# A nanobody against prefoldin subunit alpha

The target is prefoldin subunit alpha from Candidatus Altarchaeota, possibly a single domain of it.

Target sequence: MKMEPSQDKENQVRGLLYQLEVGRKQLDQLVKQEQMIEGALMEINSTVDALNTLKNQKPGDAIMVQVGAGSFMKAKLEDTENVLVGIGAGMSVEKKIPDAVQALQERRTSLTESLKSLRKTMGELTLRIADLNAQAEKMMGPLA

Starting nanobody, numbered sequentially along the chain: EVQLVESGGGLVQAGGSLRLSCVASGIYLGLFRRAWYRQPPGNERDWVATIEGSRTYYADSVKGRFTVSRDNAKNTLYLQMNSLEPEDTATYYCWDDLFDIWGQGTLVTVSS

Predicted complex (target, then binder):
Amino acid sequence: MKMEPSQDKENQVRGLLYQLEVGRKQLDQLVKQEQMIEGALMEINSTVDALNTLKNQKPGDAIMVQVGAGSFMKAKLEDTENVLVGIGAGMSVEKKIPDAVQALQERRTSLTESLKSLRKTMGELTLRIADLNAQAEKMMGPLA
Amino acid sequence: EVQLVESGGGLVQAGGSLRLSCVASGIYLGLFRRAWYRQPPGNERDWVATIEGSRTYYADSVKGRFTVSRDNAKNTLYLQMNSLEPEDTATYYCWDDLFDIWGQGTLVTVSS
Repeated sequence: MKMEPSQDKENQVRGLLYQLEVGRKQLDQLVKQEQMIEGALMEINSTVDALNTLKNQKPGDAIMVQVGAGSFMKAKLEDTENVLVGIGAGMSVEKKIPDAVQALQERRTSLTESLKSLRKTMGELTLRIADLNAQAEKMMGPLA
Repeated sequence: EVQLVESGGGLVQAGGSLRLSCVASGIYLGLFRRAWYRQPPGNERDWVATIEGSRTYYADSVKGRFTVSRDNAKNTLYLQMNSLEPEDTATYYCWDDLFDIWGQGTLVTVSS
């Protein structure tokens, strides 16, 4: 059955609006992923800085350990050569500090590459959304 | 929403091999830390293997027999399990560090 021209145009507009909805939801998911990767990179940078500082300290040096809510406890460094590095879900391995720094730097590189790829995809999706908006505006007319 | 879906489990004889897969749905660009865990019947969930960038880590009980790997183009994490023993019987779970999410699991049964 052949549709009337005005109904065919209405169906085309409805299709464009659906694609816009899908694209915007996908972009929102990518923005959330970007935020999580950026947070992980900040944490890595802080950890590398802390480990590099630890290289200049000796067993027995006094430190303050934060226990929360602005409270600290006094402690002494026991080991300035090795650290426990988390490998997921409560599991840790012992590494020499230079090896731990190297592992963190490799992780930073991997996350930076992921972030670059994610931002490229976000840019492509943003351009697609803009194109769909332009098509929809052509068919509906400009908003006042 | 990102979801993890494990597959490849089943019944296998001792000494056999299986390859588990974990596919991340949606747009996911992770070179981030991922891991396999397993839960033997009636027991707690135990760590099996972790992959982080190019680095891999294994529990002592599976070292030399299991290999974790990934295919970033397919957003898929693999666990190659060789020389399987009855003690490897468990539900195997995939975990993603970035989202702190788990899959629903895939059952592996190793018969003698």

All structures here are computed, so every effect on binding is a prediction rather than a measurement.

## The CDR1 and CDR2 loops

The first variant is L29I/F32G/E52W. The starting nanobody is the baseline, and its position on the target is too uncertain to assign contacts to these residues. This variant is expected to weaken the complex. It has no reliable placement either, so the structure offers no explanation.

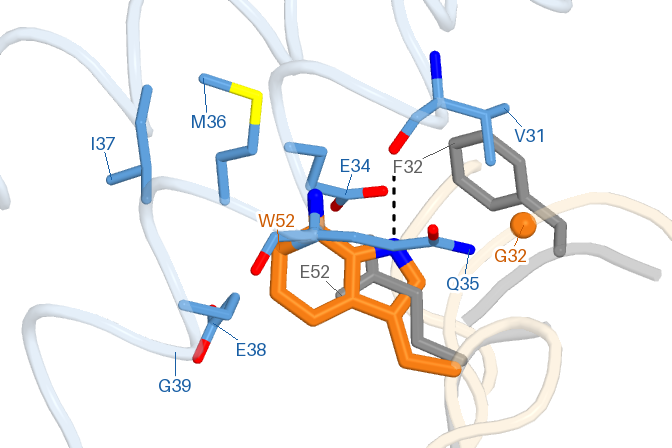
E52W and F32G near target V31 and E34 to G39, with the old binder laid onto the new pose, old side chains gray, new ones orange and target residues blue. Each close-up shows one of several predicted models, with close polar atoms joined by dashes; the text follows the consensus of the predictions, so the two can differ.

E52L alone replaces a CDR2 acid of unknown contacts with a hydrophobic side chain. As a variant of the baseline, it is a weaker predicted binder. The pose stays uncertain, and the cause is unclear.

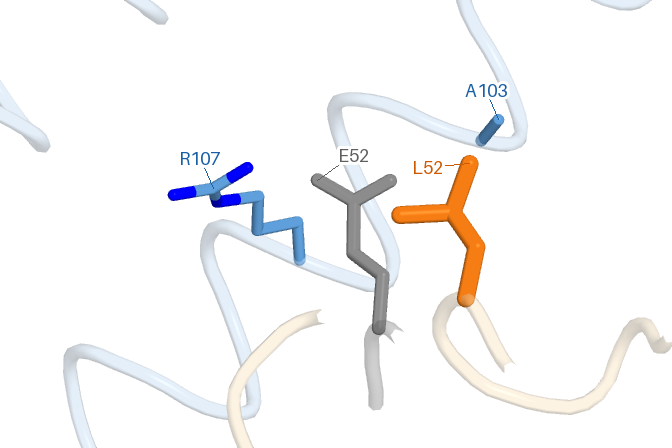
E52L with target A103 and R107.

Y28R/R55Y/Y57W changes CDR1 and CDR2 together, again at positions with no established partners. Judged against the baseline, its modelled hold is looser. The rearranged charge and aromatic bulk yield no defined interface.

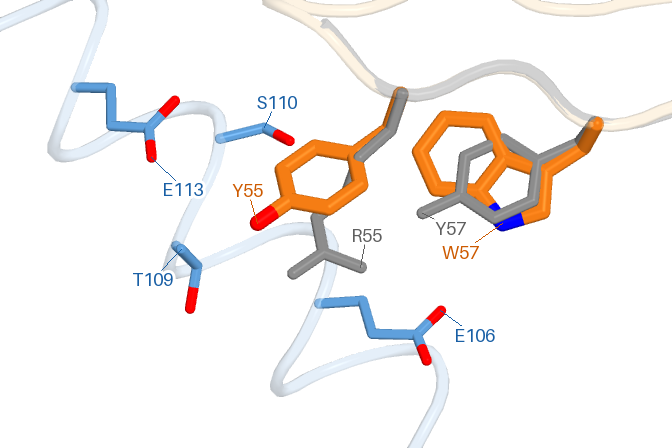
R55Y and Y57W near target E106, T109, S110 and E113, with the old binder laid onto the new pose.

R33H/R55N/F99N replaces two arginines and a CDR3 phenylalanine, whose contacts are likewise unknown. These edits are expected to leave the complex about as strong as before. The pose remains unresolved, and the starting sequence stays the baseline.

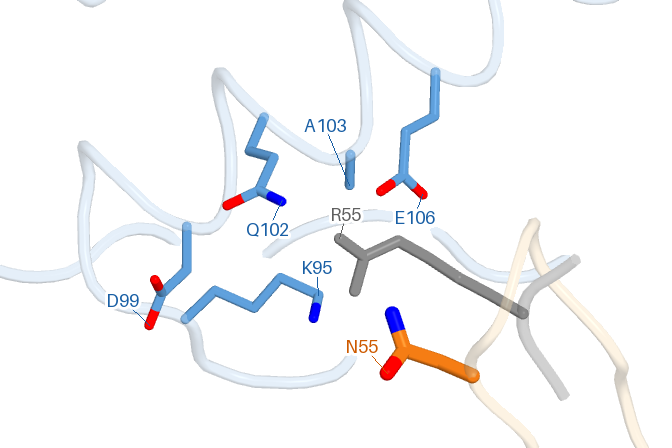
R55N with target K95, D99, Q102, A103 and E106.

## CDR3 and the neighbouring loops

L98M exchanges a branched CDR3 leucine, with no assignable contacts, for a longer, unbranched methionine. This variant is a stronger predicted binder and becomes the baseline. The nanobody now takes a defined position, with its M98 resting against target M36. Methionine's flexibility may let it fit this hydrophobic helix surface better than leucine does.

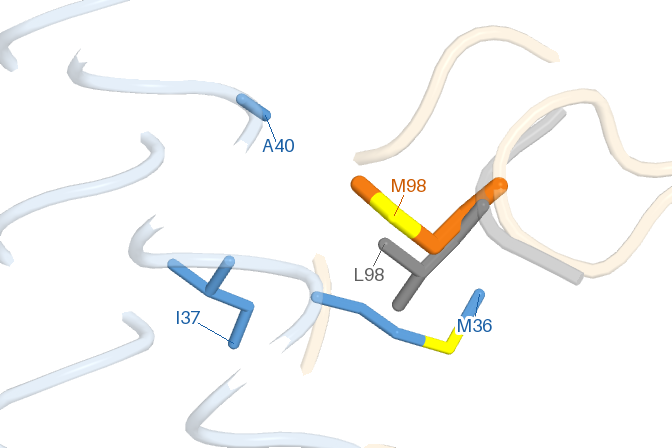
L98M with target M36, I37 and A40.

Next comes R55S/W95F/D97E. Binder R55 lies against target A103 and forms a salt bridge with E106, though it is also near the like-charged K95. Binder W95 covers target G88, and binder D97 grazes target R107. The variant's computed hold is looser than the baseline's. Its pose becomes uncertain, and the loss cannot be assigned to any one edit.

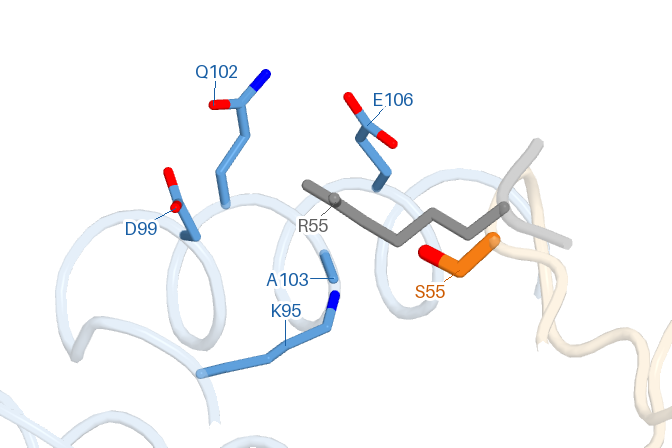
R55S with target K95, D99, Q102, A103 and E106.

## CDR1 between helices and strand

I27V/Y28R/R33H alters both ends of CDR1. Binder I27 touches target Q26 and L30 and makes a backbone hydrogen bond to Q33, which binder Y28 only brushes. Binder R33 hydrogen-bonds to the backbone of target G86 and lies along I87, near the like-charged R107. The edits are expected to weaken the complex. No dependable pose remains, possibly because histidine cannot reach the strand as arginine does, or because valine covers less of the helix.

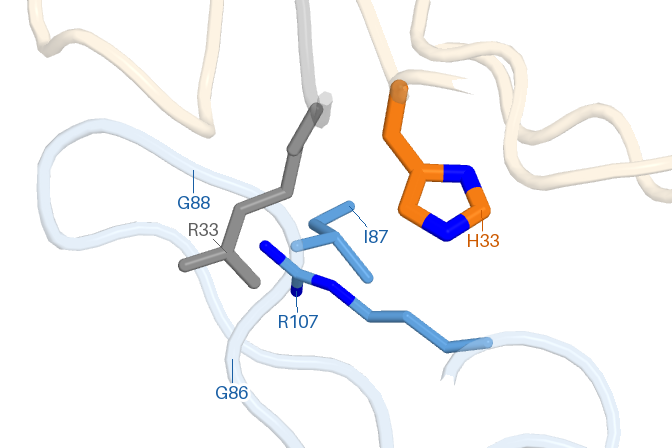
R33H with target G86, I87, G88 and R107.

F32I/Y57V/W95V replaces three aromatics with smaller aliphatic residues. Binder F32 sits against target I37 and L111, binder Y57 against target I87, V93 and K95, and binder W95 over target G88. The variant is a far weaker predicted binder, and its placement is uncertain. Removing ring surface from both the helix and strand contacts probably leaves too little to bury.

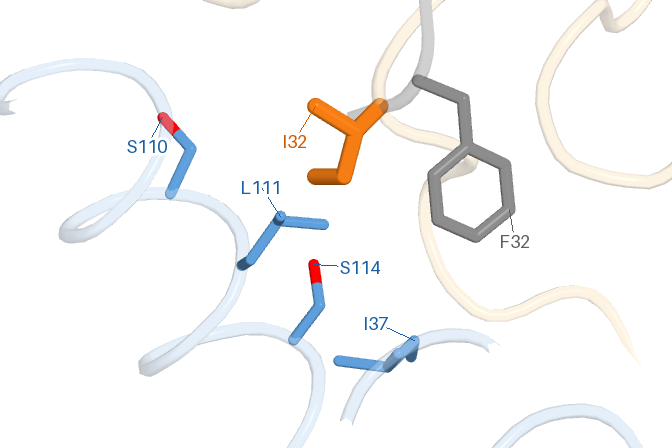
F32I with target I37, S110, L111 and S114.

L31R/F32Y/R33G rewrites a continuous stretch of CDR1. Binder L31 touches target S110 and makes a backbone hydrogen bond to S114, while binder F32 and R33 meet the helices and the strand, respectively. Against the baseline, the modelled hold is looser. The pose is again unresolved. Added polarity beside hydrophobic helix residues could be responsible, as could the loss of the arginine that reaches the strand.

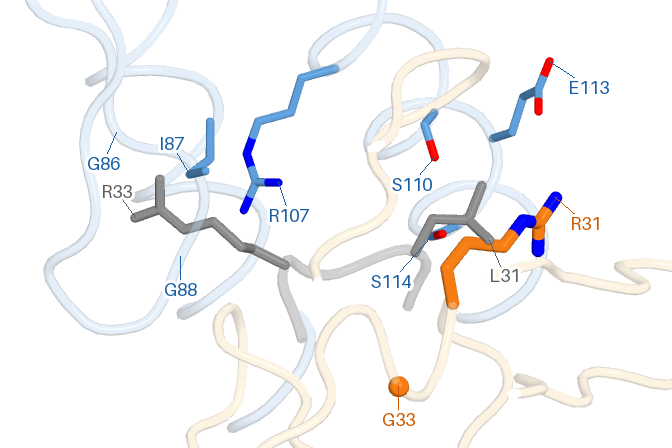
L31R and R33G with target G86, I87, G88, R107, S110, E113 and S114.

## The charged rim

R55S on its own removes the arginine that touches target A103, pairs with E106 and sits near K95. This edit is expected to weaken the complex. The serine makes no consistent contact with the target. In this baseline, the salt bridge and packing seem to be worth more than relief from the neighbouring positive charge.

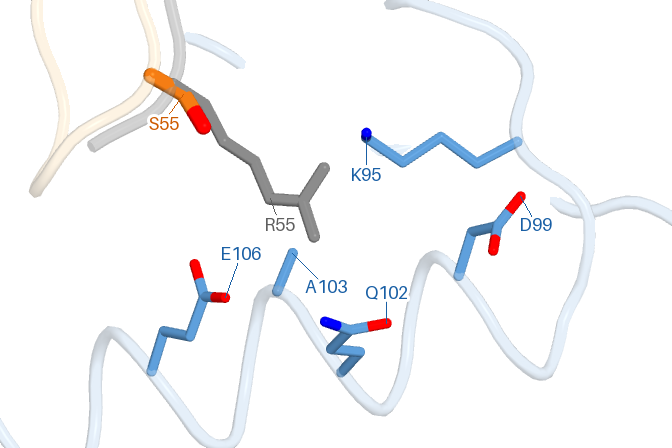
R55S with target K95, D99, Q102, A103 and E106.

D97E alone lengthens the CDR3 acid that just reaches target R107. As a variant of the baseline, it is a weaker predicted binder. Binder E97 does form a salt bridge with target R107, but the CDR1 contacts change too. Binder L31 gains packing against target I37 and S114 while losing S110 and its backbone hydrogen bond to S114, and binder F32 trades target L111 for A40. The rearrangement may cost more than the ion pair returns.

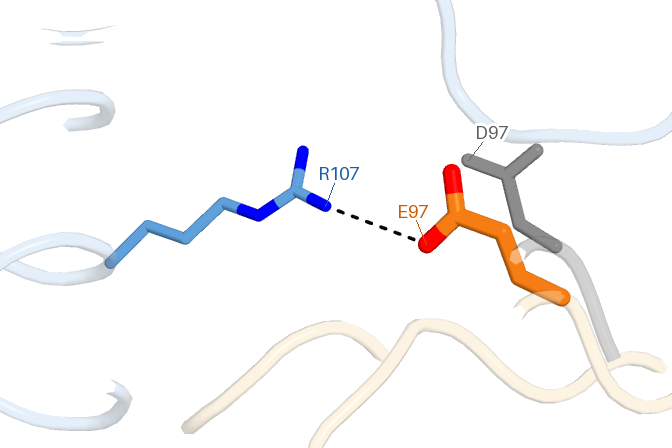
D97E with target R107.

## The flanks of CDR1

I27V/F32M/R33K keeps each residue's broad chemical class. Binder I27 lies against target Q26 and L30, binder F32 against target I37 and L111, and binder R33 along the strand at target G86 and I87. Judged against the baseline, the predicted hold is far looser. The variant has no reliable pose, which suggests that shape matters in this loop as well as hydrophobicity and charge.

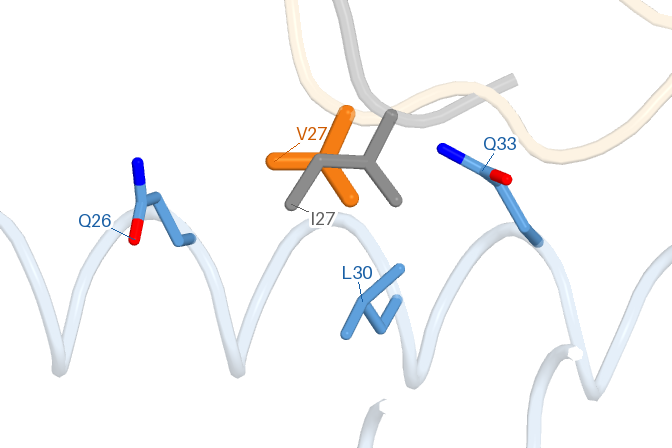
I27V with target Q26, L30 and Q33.

Y28P/R34N/R55S combines two CDR1 edits with one in CDR2. Binder Y28 brushes target Q33, binder R34 has no persistent partner, and binder R55 pairs with target E106. The edits are expected to strengthen the complex greatly, and all three enter the baseline.

Binder P28 only skims target S114, and neither N34 nor S55 holds a steady contact. The gains appear elsewhere: binder V2 meets target Q29, binder L31 meets target L111, and binder G26 takes over the backbone hydrogen bond to target Q33. Binder I27 gives up that bond and its packing against target Q26 and L30. Proline restricts the backbone and may reshape the loop, or removing R34 may let it settle differently. Neither edit is tested alone, and R55S by itself was unfavorable, so the credit belongs to the combination.

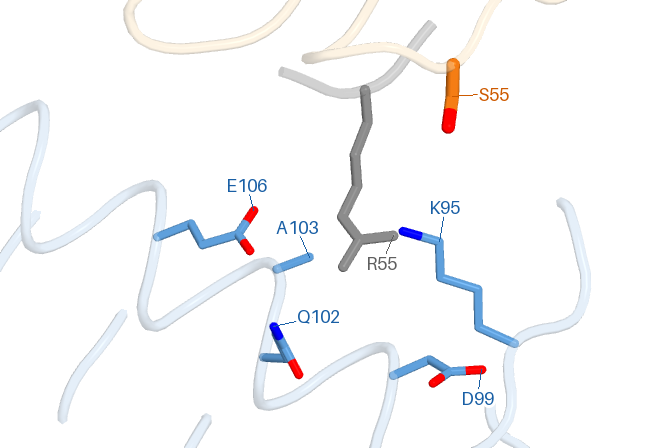
R55S with target K95, D99, Q102, A103 and E106.

## The strand and helix faces

T50V/Y57F/F99L removes two hydroxyl groups and an aromatic ring. Binder T50 touches target I87 and hydrogen-bonds to its backbone, binder Y57 covers target I87 and V93, and binder F99 lies across target Q33, M36 and I37. The variant is a far weaker predicted binder than the baseline, with no settled pose. Valine cannot make a side-chain hydrogen bond and leucine offers less surface than phenylalanine, so both faces may suffer.

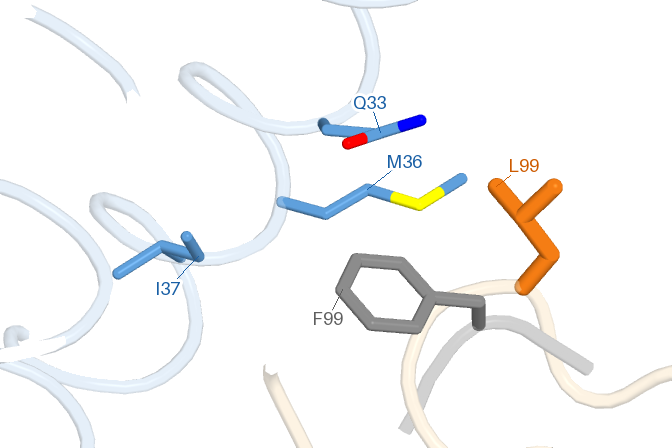
F99L with target Q33, M36 and I37.

D97E is now applied to the current baseline, where binder D97 has no steady partner. Its modelled hold is far looser. Binder E97 again forms a salt bridge with target R107, and the pose shifts. Binder F32 moves onto target M36, I37 and A40, while the contacts of binder V2, G26 and L31 with target Q29, Q33 and L111, respectively, disappear. In both baselines, the longer acid seems to gain its ion pair at the expense of CDR1's fit.

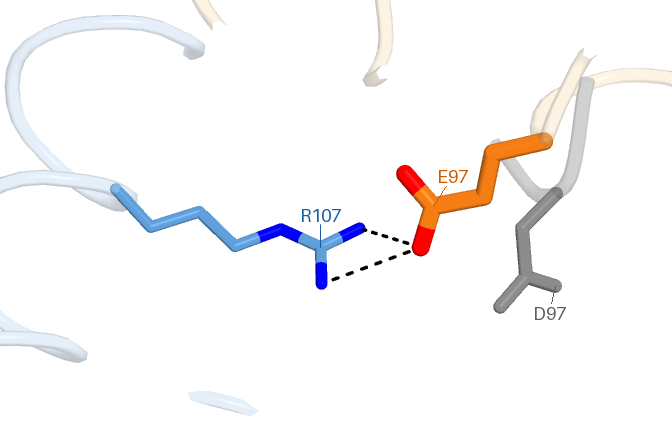
D97E with target R107.

P28S/L31F/F99L edits CDR1 and CDR3. Binder P28 skims target S114, and binder L31 rests on target L111 and S114 with a backbone hydrogen bond to R107. Binder F99 spans target Q33, M36 and I37. These edits are expected to weaken the complex greatly. The placement becomes uncertain, and a more flexible loop, crowding at position 31 and the missing CDR3 ring are all plausible causes.

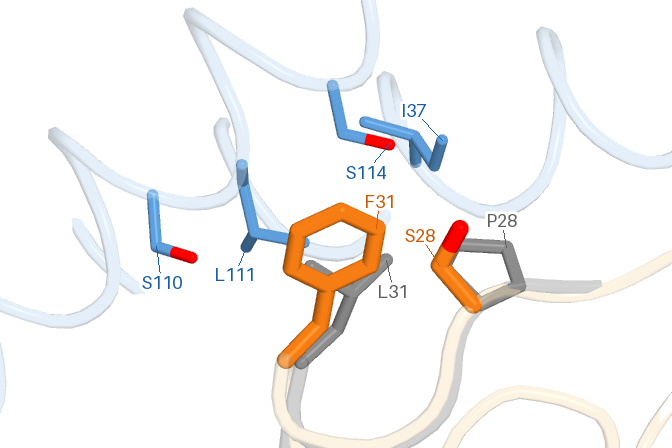
L31F and P28S near target I37, S110, L111 and S114, with the variant laid onto the earlier design's pose.

F32L/R33G/F99G shrinks one side chain and deletes two. Binder F32 now leans on target R107, binder R33 meets target G86 and I87, and binder F99 covers the helix around target M36. This variant is a far weaker predicted binder. No defined pose survives, probably because so much contact surface goes at once and glycine also loosens the loops.

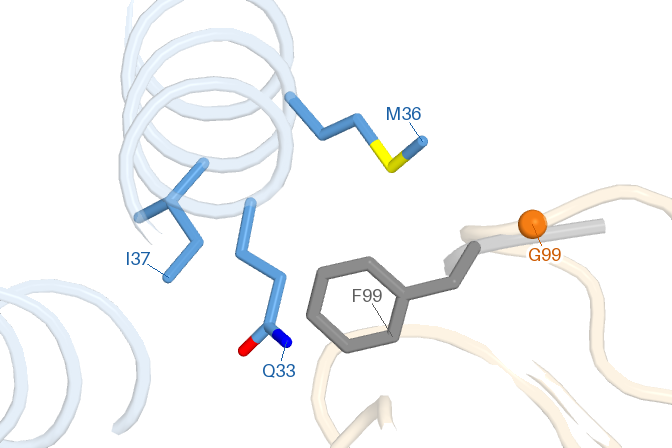
F99G with target Q33, M36 and I37.

Y57R alone puts a positive charge in place of the ring covering target I87 and V93. Judged against the baseline, its computed hold is far looser. The nanobody adopts a different pose, in which its R57 forms a salt bridge with target E4, near the N-terminus. Arginine appears to be a poor substitute for tyrosine on the hydrophobic strand surface.

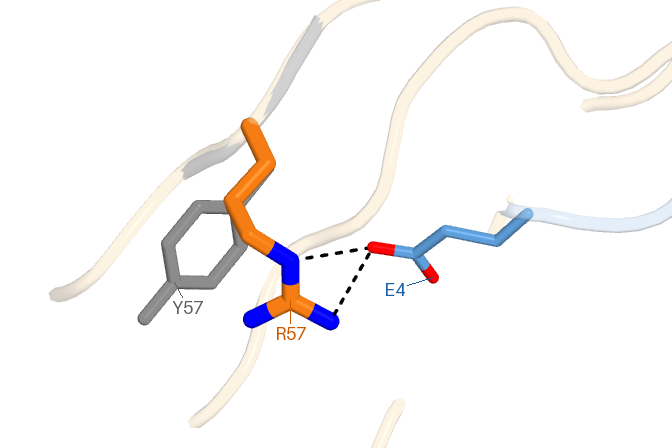
Y57R with target E4, with the old binder laid onto the new pose.

## What the target asks of a binder

The best design carries Y28P/R34N/R55S/L98M. It is predicted to bind far better than the starting nanobody, although its modelled interface is only moderately certain.

Final sequence: EVQLVESGGGLVQAGGSLRLSCVASGIPLGLFRNAWYRQPPGNERDWVATIEGSSTYYADSVKGRFTVSRDNAKNTLYLQMNSLEPEDTATYYCWDDMFDIWGQGTLVTVSS

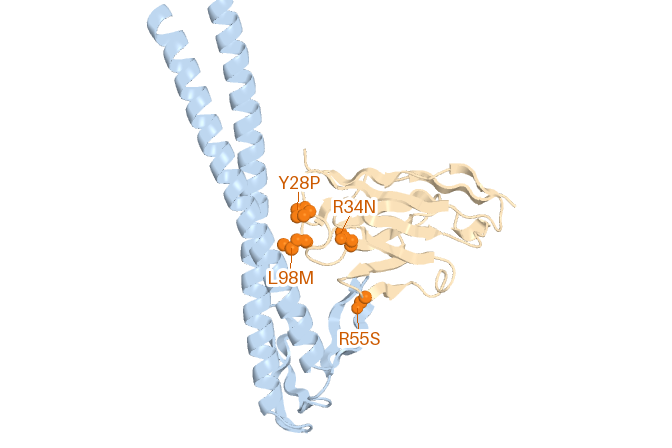
The whole final complex, with the target pale blue, the binder pale orange and side chains that differ from the start as orange spheres.

The predictions favor hydrophobic cover on the target's helices. Binder M98 reaches target M36, I37, A40 and L111, and methionine does better there than leucine. Beside it, the ring of binder F99 covers target Q33, M36 and I37, while binder L31 and F32 meet the helix running from target R107 to S114. Binder V2 and the G26 backbone engage target Q29 and Q33, in an arrangement that arrives with Y28P/R34N/R55S as a set.

On the target's strands, the models favor aromatic packing combined with hydrogen bonds to the backbone. Binder R33, T50 and Y37 bond to target G86, I87 and A89, respectively. Binder W47 covers target I87, A89 and M91, and binder Y57 covers target I87 and V93.

The predictions disfavor arginine at binder position 57 and glutamate at 97, even though each makes a new salt bridge. They also argue against shrinking the interface aromatics or replacing binder R33, though that evidence comes only from combined edits. An ion pair appears to be a poor trade here when it displaces the packing and backbone hydrogen bonds around it.